# A minibinder against Enhancer of rudimentary homolog

The starting design is an 80-residue minibinder that lays two helices and their connecting loop across the β-sheet of its target, Enhancer of rudimentary homolog. All structures and binding changes here are computed, not measured.

Target: MSHTILLVQPTKRPEGRTYADYESVNECMEGVCKMYEEHLKRMNPNSPSITYDISQLFDFVDDLADLSCLVYRADTQTYQPYNKDWIKEKIYVLLRRQAQQAGK

Starting design: LREKLEGAKKSFEAARAFFPDPSLLKALLKVARIIIREILKDLSDDDIKEVYREFKRWMFDNYGIVDENSAEELVRFIRQ

Helix 1 runs along target Q77, T78 and Y79 and ends with binder F18 and the loop residue F19 against target L7 and R17. Helix 2 returns over target I5, Y19 and D21 toward Y72. Each candidate is compared with the parent, the best design so far.

1. I34->A shortens a helix 2 side chain that rests on target I5, Y19 and D21. In this variant, predicted recognition of the target is poorer than in the parent. Alanine only grazes target H3, I5 and Y79, probably leaving this patch of sheet poorly covered.

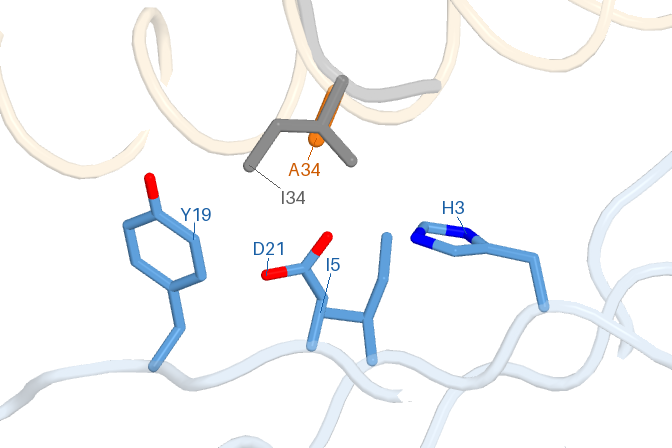
I34->A near target H3, I5, Y19 and D21, with the old side chain gray, the new one orange and target residues blue. The close-ups each come from a single predicted structure, whose polar contacts are dashed; the text follows the consensus of the predictions, so the two can differ.

2. F18->I/I34->Y alters both helices, where F18 touches target L7, V8, R17 and D66 and I34 covers target I5, Y19 and D21. Following these substitutions, the modelled complex is far less stable. No reliable binding pose emerges, so the damage cannot be apportioned.

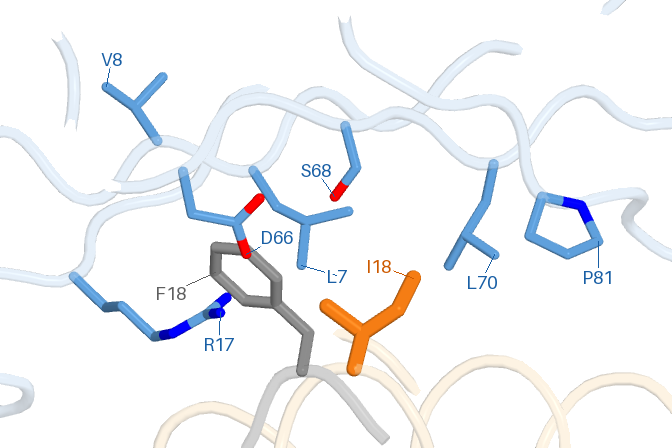
F18->I among target L7, V8, R17 and D66.

3. E38->P replaces a helix 2 glutamate lying against target H3, Y72 and Y79. Predicted affinity falls far below the parent's. The binder has no dependable placement, plausibly because proline, lacking a backbone amide hydrogen, disrupts the helix as well as removing the glutamate's contacts.

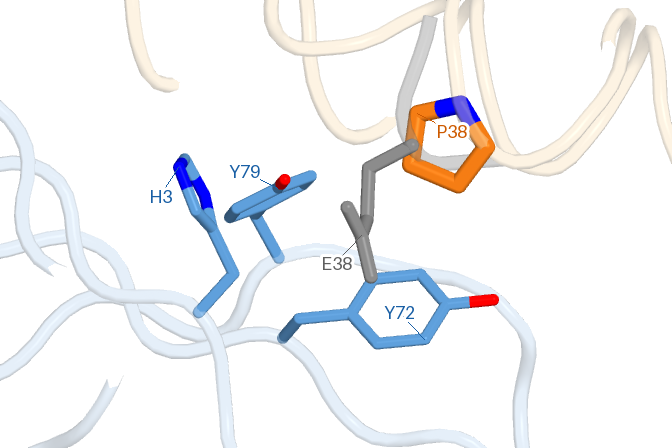
E38->P beside target H3, Y72 and Y79.

4. E3->M/A14->S changes helix 1, where E3 brushes target D75 and Q77 and A14 meets target P81. The way I see it, the pair is a non-event for predicted binding, and the parent stays. Serine keeps the P81 contact and methionine settles against Q77, but binder K4 loses its hydrogen bond to Q77, so the effects may cancel.

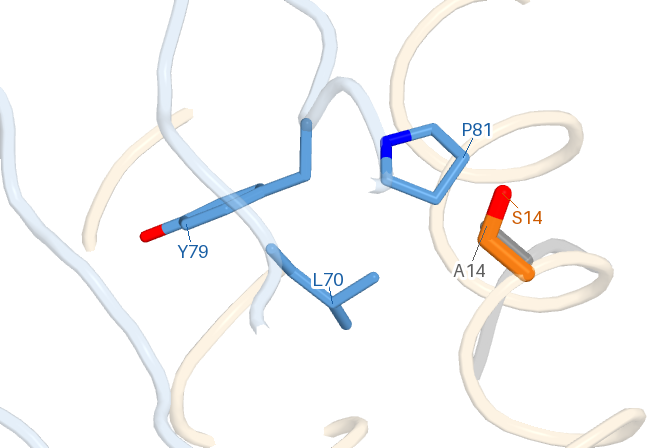
A14->S near target L70, Y79 and P81.

5. K10->R/A14->G replaces helix 1 residues touching target T78 and P81, respectively. The computed verdict on binding is strongly unfavorable. There is no trustworthy pose to inspect; glycine may loosen the helix, but the arginine could also contribute.

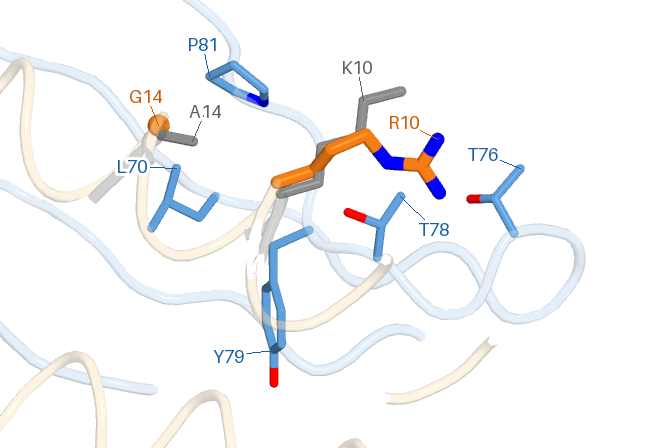
K10->R/A14->G near target T78, Y79 and P81.

6. A15->V enlarges a helix 1 residue that just reaches target L70. In this variant, modelled recognition is poorer than the parent's. Valine engages L70, but binder A14 leaves target P81 and binder I34 leaves target I5, suggesting that the extra bulk shifts both helices.

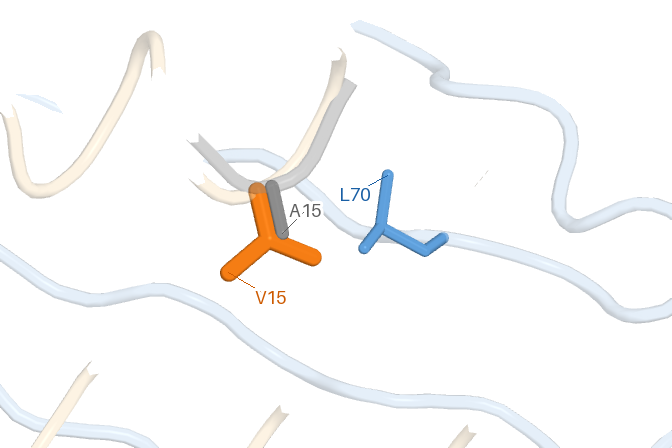
A15->V beside target L70.

7. V31->A/R37->K changes helix 2, where V31 sits on target I5 and Y19 and R37 forms a salt bridge with target D21. The resulting complex is predicted to be much less stable. No convincing pose is found. Lost nonpolar surface or lysine's different reach and geometry could be responsible.

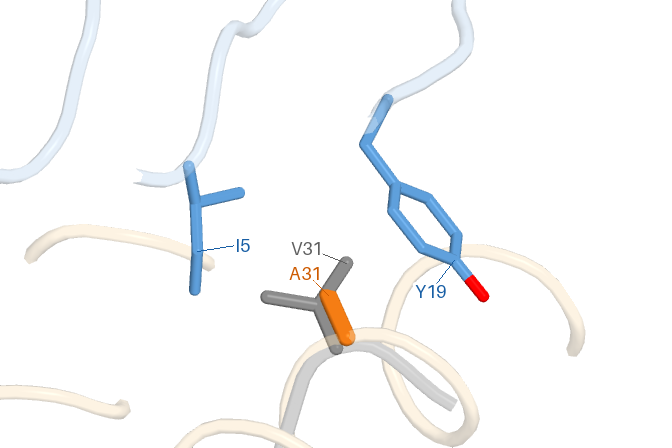
V31->A beside target I5 and Y19.

8. L24->H/D67->E replaces a helix 2 leucine leaning on target R17 and a loop aspartate with no lasting target contact. Predicted affinity increases, and this candidate becomes the parent. Histidine touches target P14 and hydrogen-bonds to its backbone, while binder F19 gains contact with target T18. Binder E67 remains unengaged, so histidine is the likelier cause, though it is not tested alone.

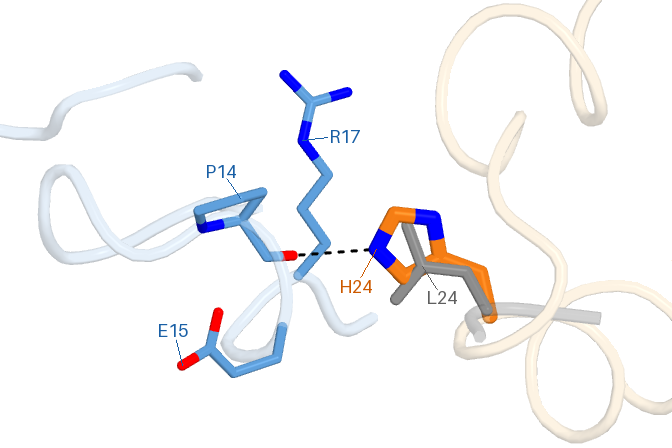
L24->H near target P14, E15 and R17.

9. K4->L/I34->G removes a lysine hydrogen-bonded to target Q77 and the isoleucine over target I5, Y19 and D21. I read this as a loss for predicted binding. Leucine touches Q77 without the hydrogen bond, and glycine hardly reaches the target. Binder K10 and K30 lose target T78 and Y19, and the salt bridge to target D21 breaks, suggesting a wider loosening.

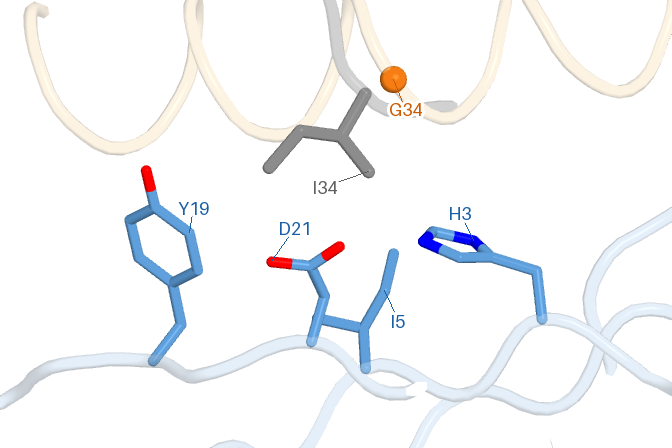
I34->G near target H3, I5, Y19 and D21.

10. V31->I/E68->D enlarges a valine on target Y19 and shortens a loop residue without a regular target partner. For this pair, the modelled verdict is strongly unfavorable. Isoleucine still meets Y19, but binder F19 loses that tyrosine and binder I34 loses target D21. Crowding around the tyrosine is plausible, although the loop substitution cannot be excluded.

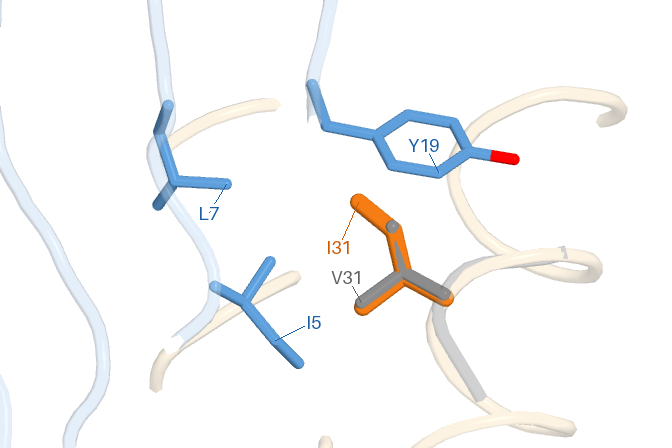
V31->I near target I5, L7 and Y19.

11. F18->I, now alone, replaces the residue that contacts target L7, V8, R17 and D66 and makes a backbone hydrogen bond to R17. Predicted recognition is far poorer than in the parent. The binder finds no reliable pose, suggesting that a shorter, β-branched side chain cannot stand in for the flat ring.

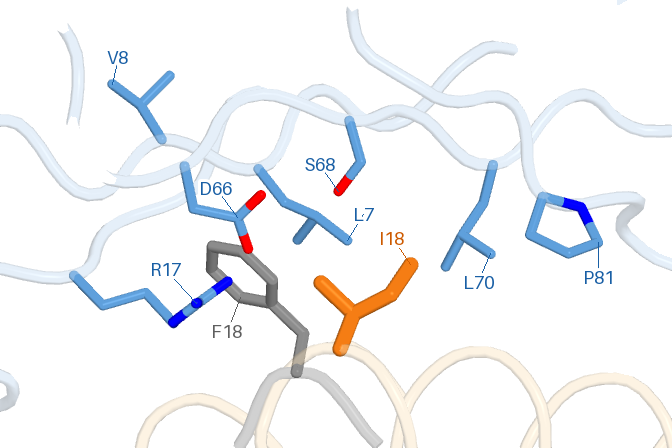
F18->I with target L7, V8, R17 and D66 nearby.

12. F18->K/A27->E puts charges at that same phenylalanine site and at a helix 2 alanine touching target Y19. Following the pair, the computed complex is far less stable. Lysine keeps the backbone hydrogen bond and lies along target L7 and S68, while glutamate still meets Y19. Binder D21 gains target P14, but binder F19 loses target T18 and Y19, and binder K4 no longer lies against target Q77. Partly burying either charge may be costly.

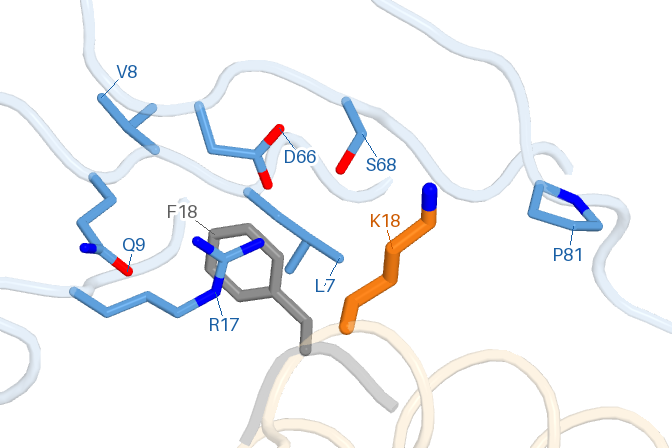
F18->K near target L7, R17, D66 and S68.

13. E3->M/A27->G replaces a glutamate skimming target Q77 and the alanine on target Y19. Expected affinity drops sharply relative to the parent. Methionine contacts Q77, but glycine scarcely reaches Y19, and binder F19 loses target L7, T18 and Y19. Since methionine is tolerated in candidate 4, I suspect the flexible glycine, without proof.

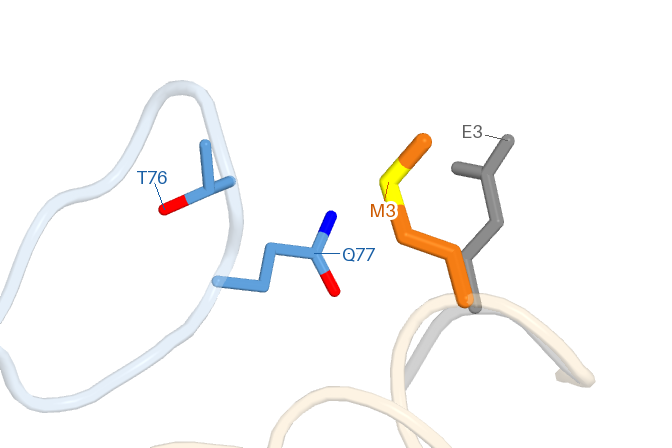
E3->M beside target T76 and Q77.

14. I34->Q puts a polar side chain where isoleucine covers target I5, Y19 and D21. To my eye, this is a large loss for predicted binding. Glutamine makes only glancing contacts, and binder R37 loses its salt bridge. Together with the alanine result, this suggests that the site needs both bulk and nonpolar character.

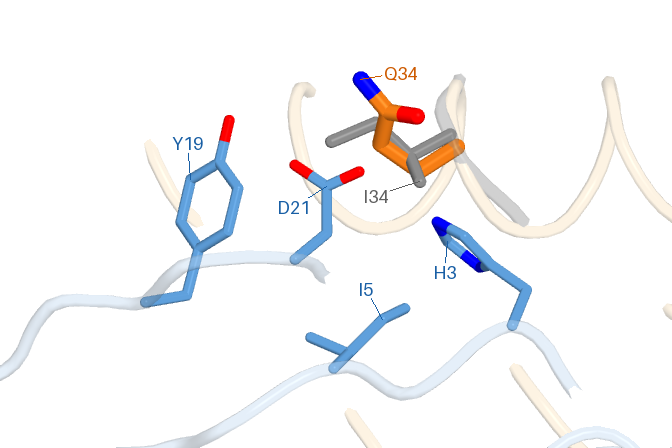
I34->Q near target H3, I5, Y19 and D21.

15. R37->E reverses the charge of the arginine paired with target D21. Here the computed binding verdict is strongly unfavorable. Glutamate holds no persistent target contact, as expected if attraction to the aspartate gives way to repulsion.

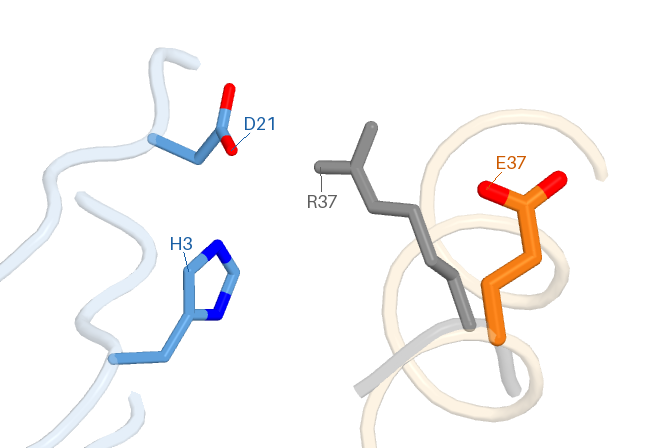
R37->E near target H3 and D21.

16. A27->N places an amide where alanine touches target Y19. In this variant, predicted recognition improves, and it becomes the parent. Asparagine preserves the tyrosine contact and adds a hydrogen bond to the backbone of target R17, which probably explains the gain.

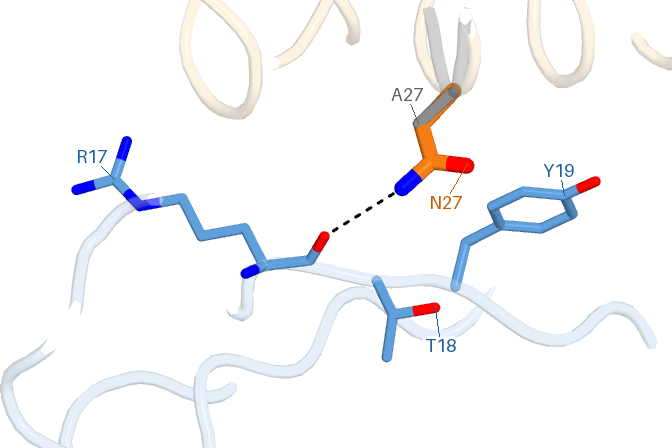
A27->N beside target R17, T18 and Y19.

17. G7->D adds a side chain where helix 1 passes lightly over target Q77 and T78. Following this substitution, the modelled complex is much less stable. Aspartate contacts both, but binder K4 no longer rests against Q77, and binder E38 and I39 lose target Y72. The side chain may wedge this end of the interface apart.

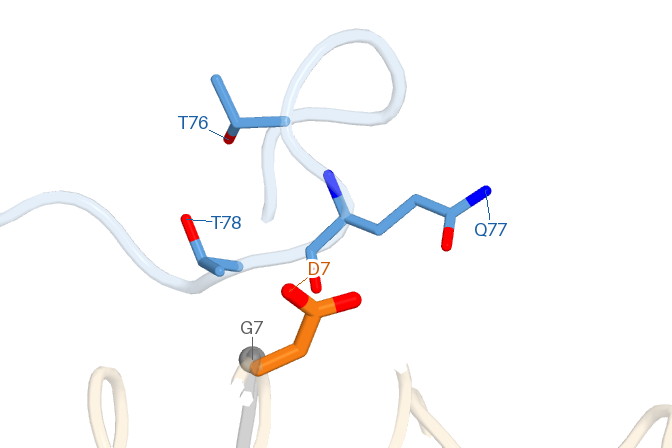
G7->D near target T76, Q77 and T78.

18. L25->V/I36->A trims two helix 2 residues, neither in sustained contact with the target. Predicted affinity rises above the parent's, and both substitutions are carried forward. Neither new residue engages the target, so the contacts do not explain the gain.

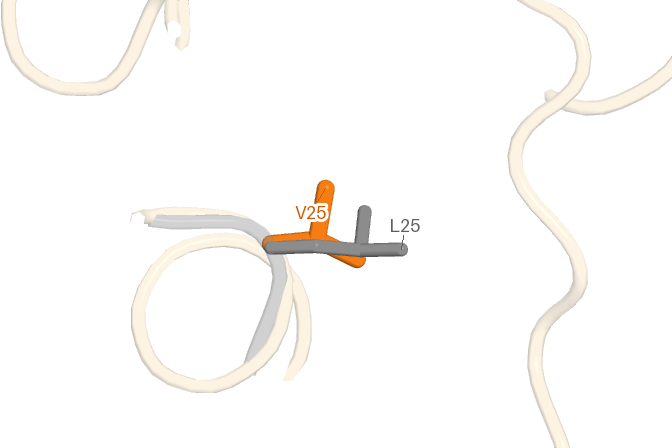
L25->V, with no target residue close enough to be drawn.

19. F19->L replaces the loop phenylalanine nestled against target L7, R17, T18 and Y19. As I see it, this is a large loss for computed binding. Leucine retains only R17, apparently lacking the ring's breadth to span the neighboring strands.

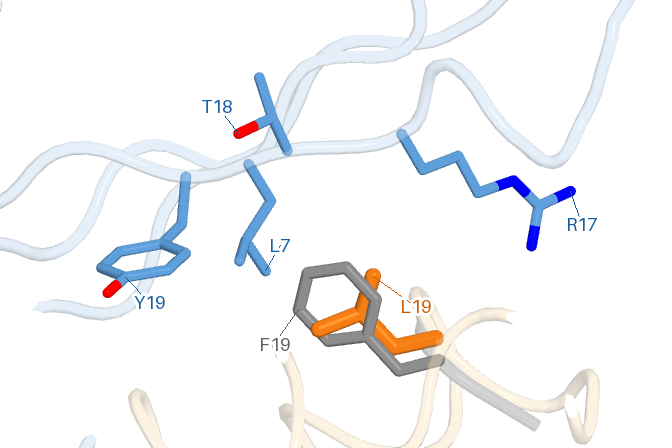
F19->L among target L7, R17, T18 and Y19.

The best design is candidate 18, which carries L24->H/L25->V/A27->N/I36->A/D67->E. It is predicted to bind far better than the starting design, with a confidently modelled interface.

Final design: LREKLEGAKKSFEAARAFFPDPSHVKNLLKVARIIAREILKDLSDDDIKEVYREFKRWMFDNYGIVEENSAEELVRFIRQ

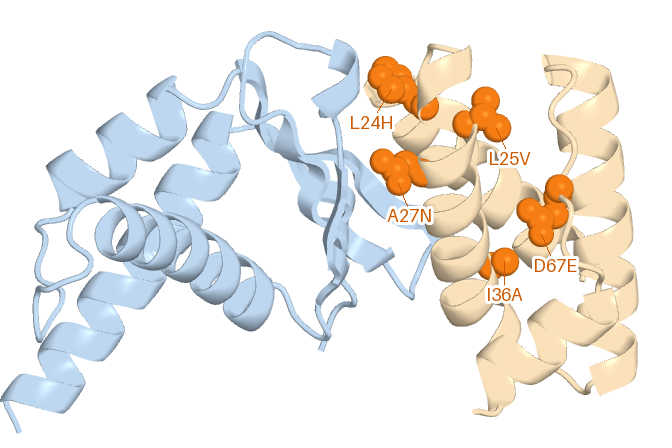
The final complex, with the target pale blue, the binder pale orange and side chains that differ from the start as orange spheres.

The predictions favor a binder that covers the sheet around target I5, L7, R17 and Y19 with well-fitted nonpolar side chains: aromatic rings at binder positions 18 and 19 and isoleucine at 34. Beside these, they favor binder R37 opposite target D21 and polar groups that reach the target's backbone, namely binder N27 to target R17 and probably binder H24 to target P14. Binder K4, S11, E38 and I39 hold the other end of the site, around target Y72, Q77 and Y79.

The predictions argue against swapping either ring for a smaller aliphatic group, making binder position 34 small or polar, reversing the charge at 37, adding bulk at 7 or 15, or putting proline at 38. Resizing binder V31 and adding glycines to the helices also look risky, though that evidence comes only from paired substitutions. A new contact tends to be favored when it leaves the surrounding ones in place.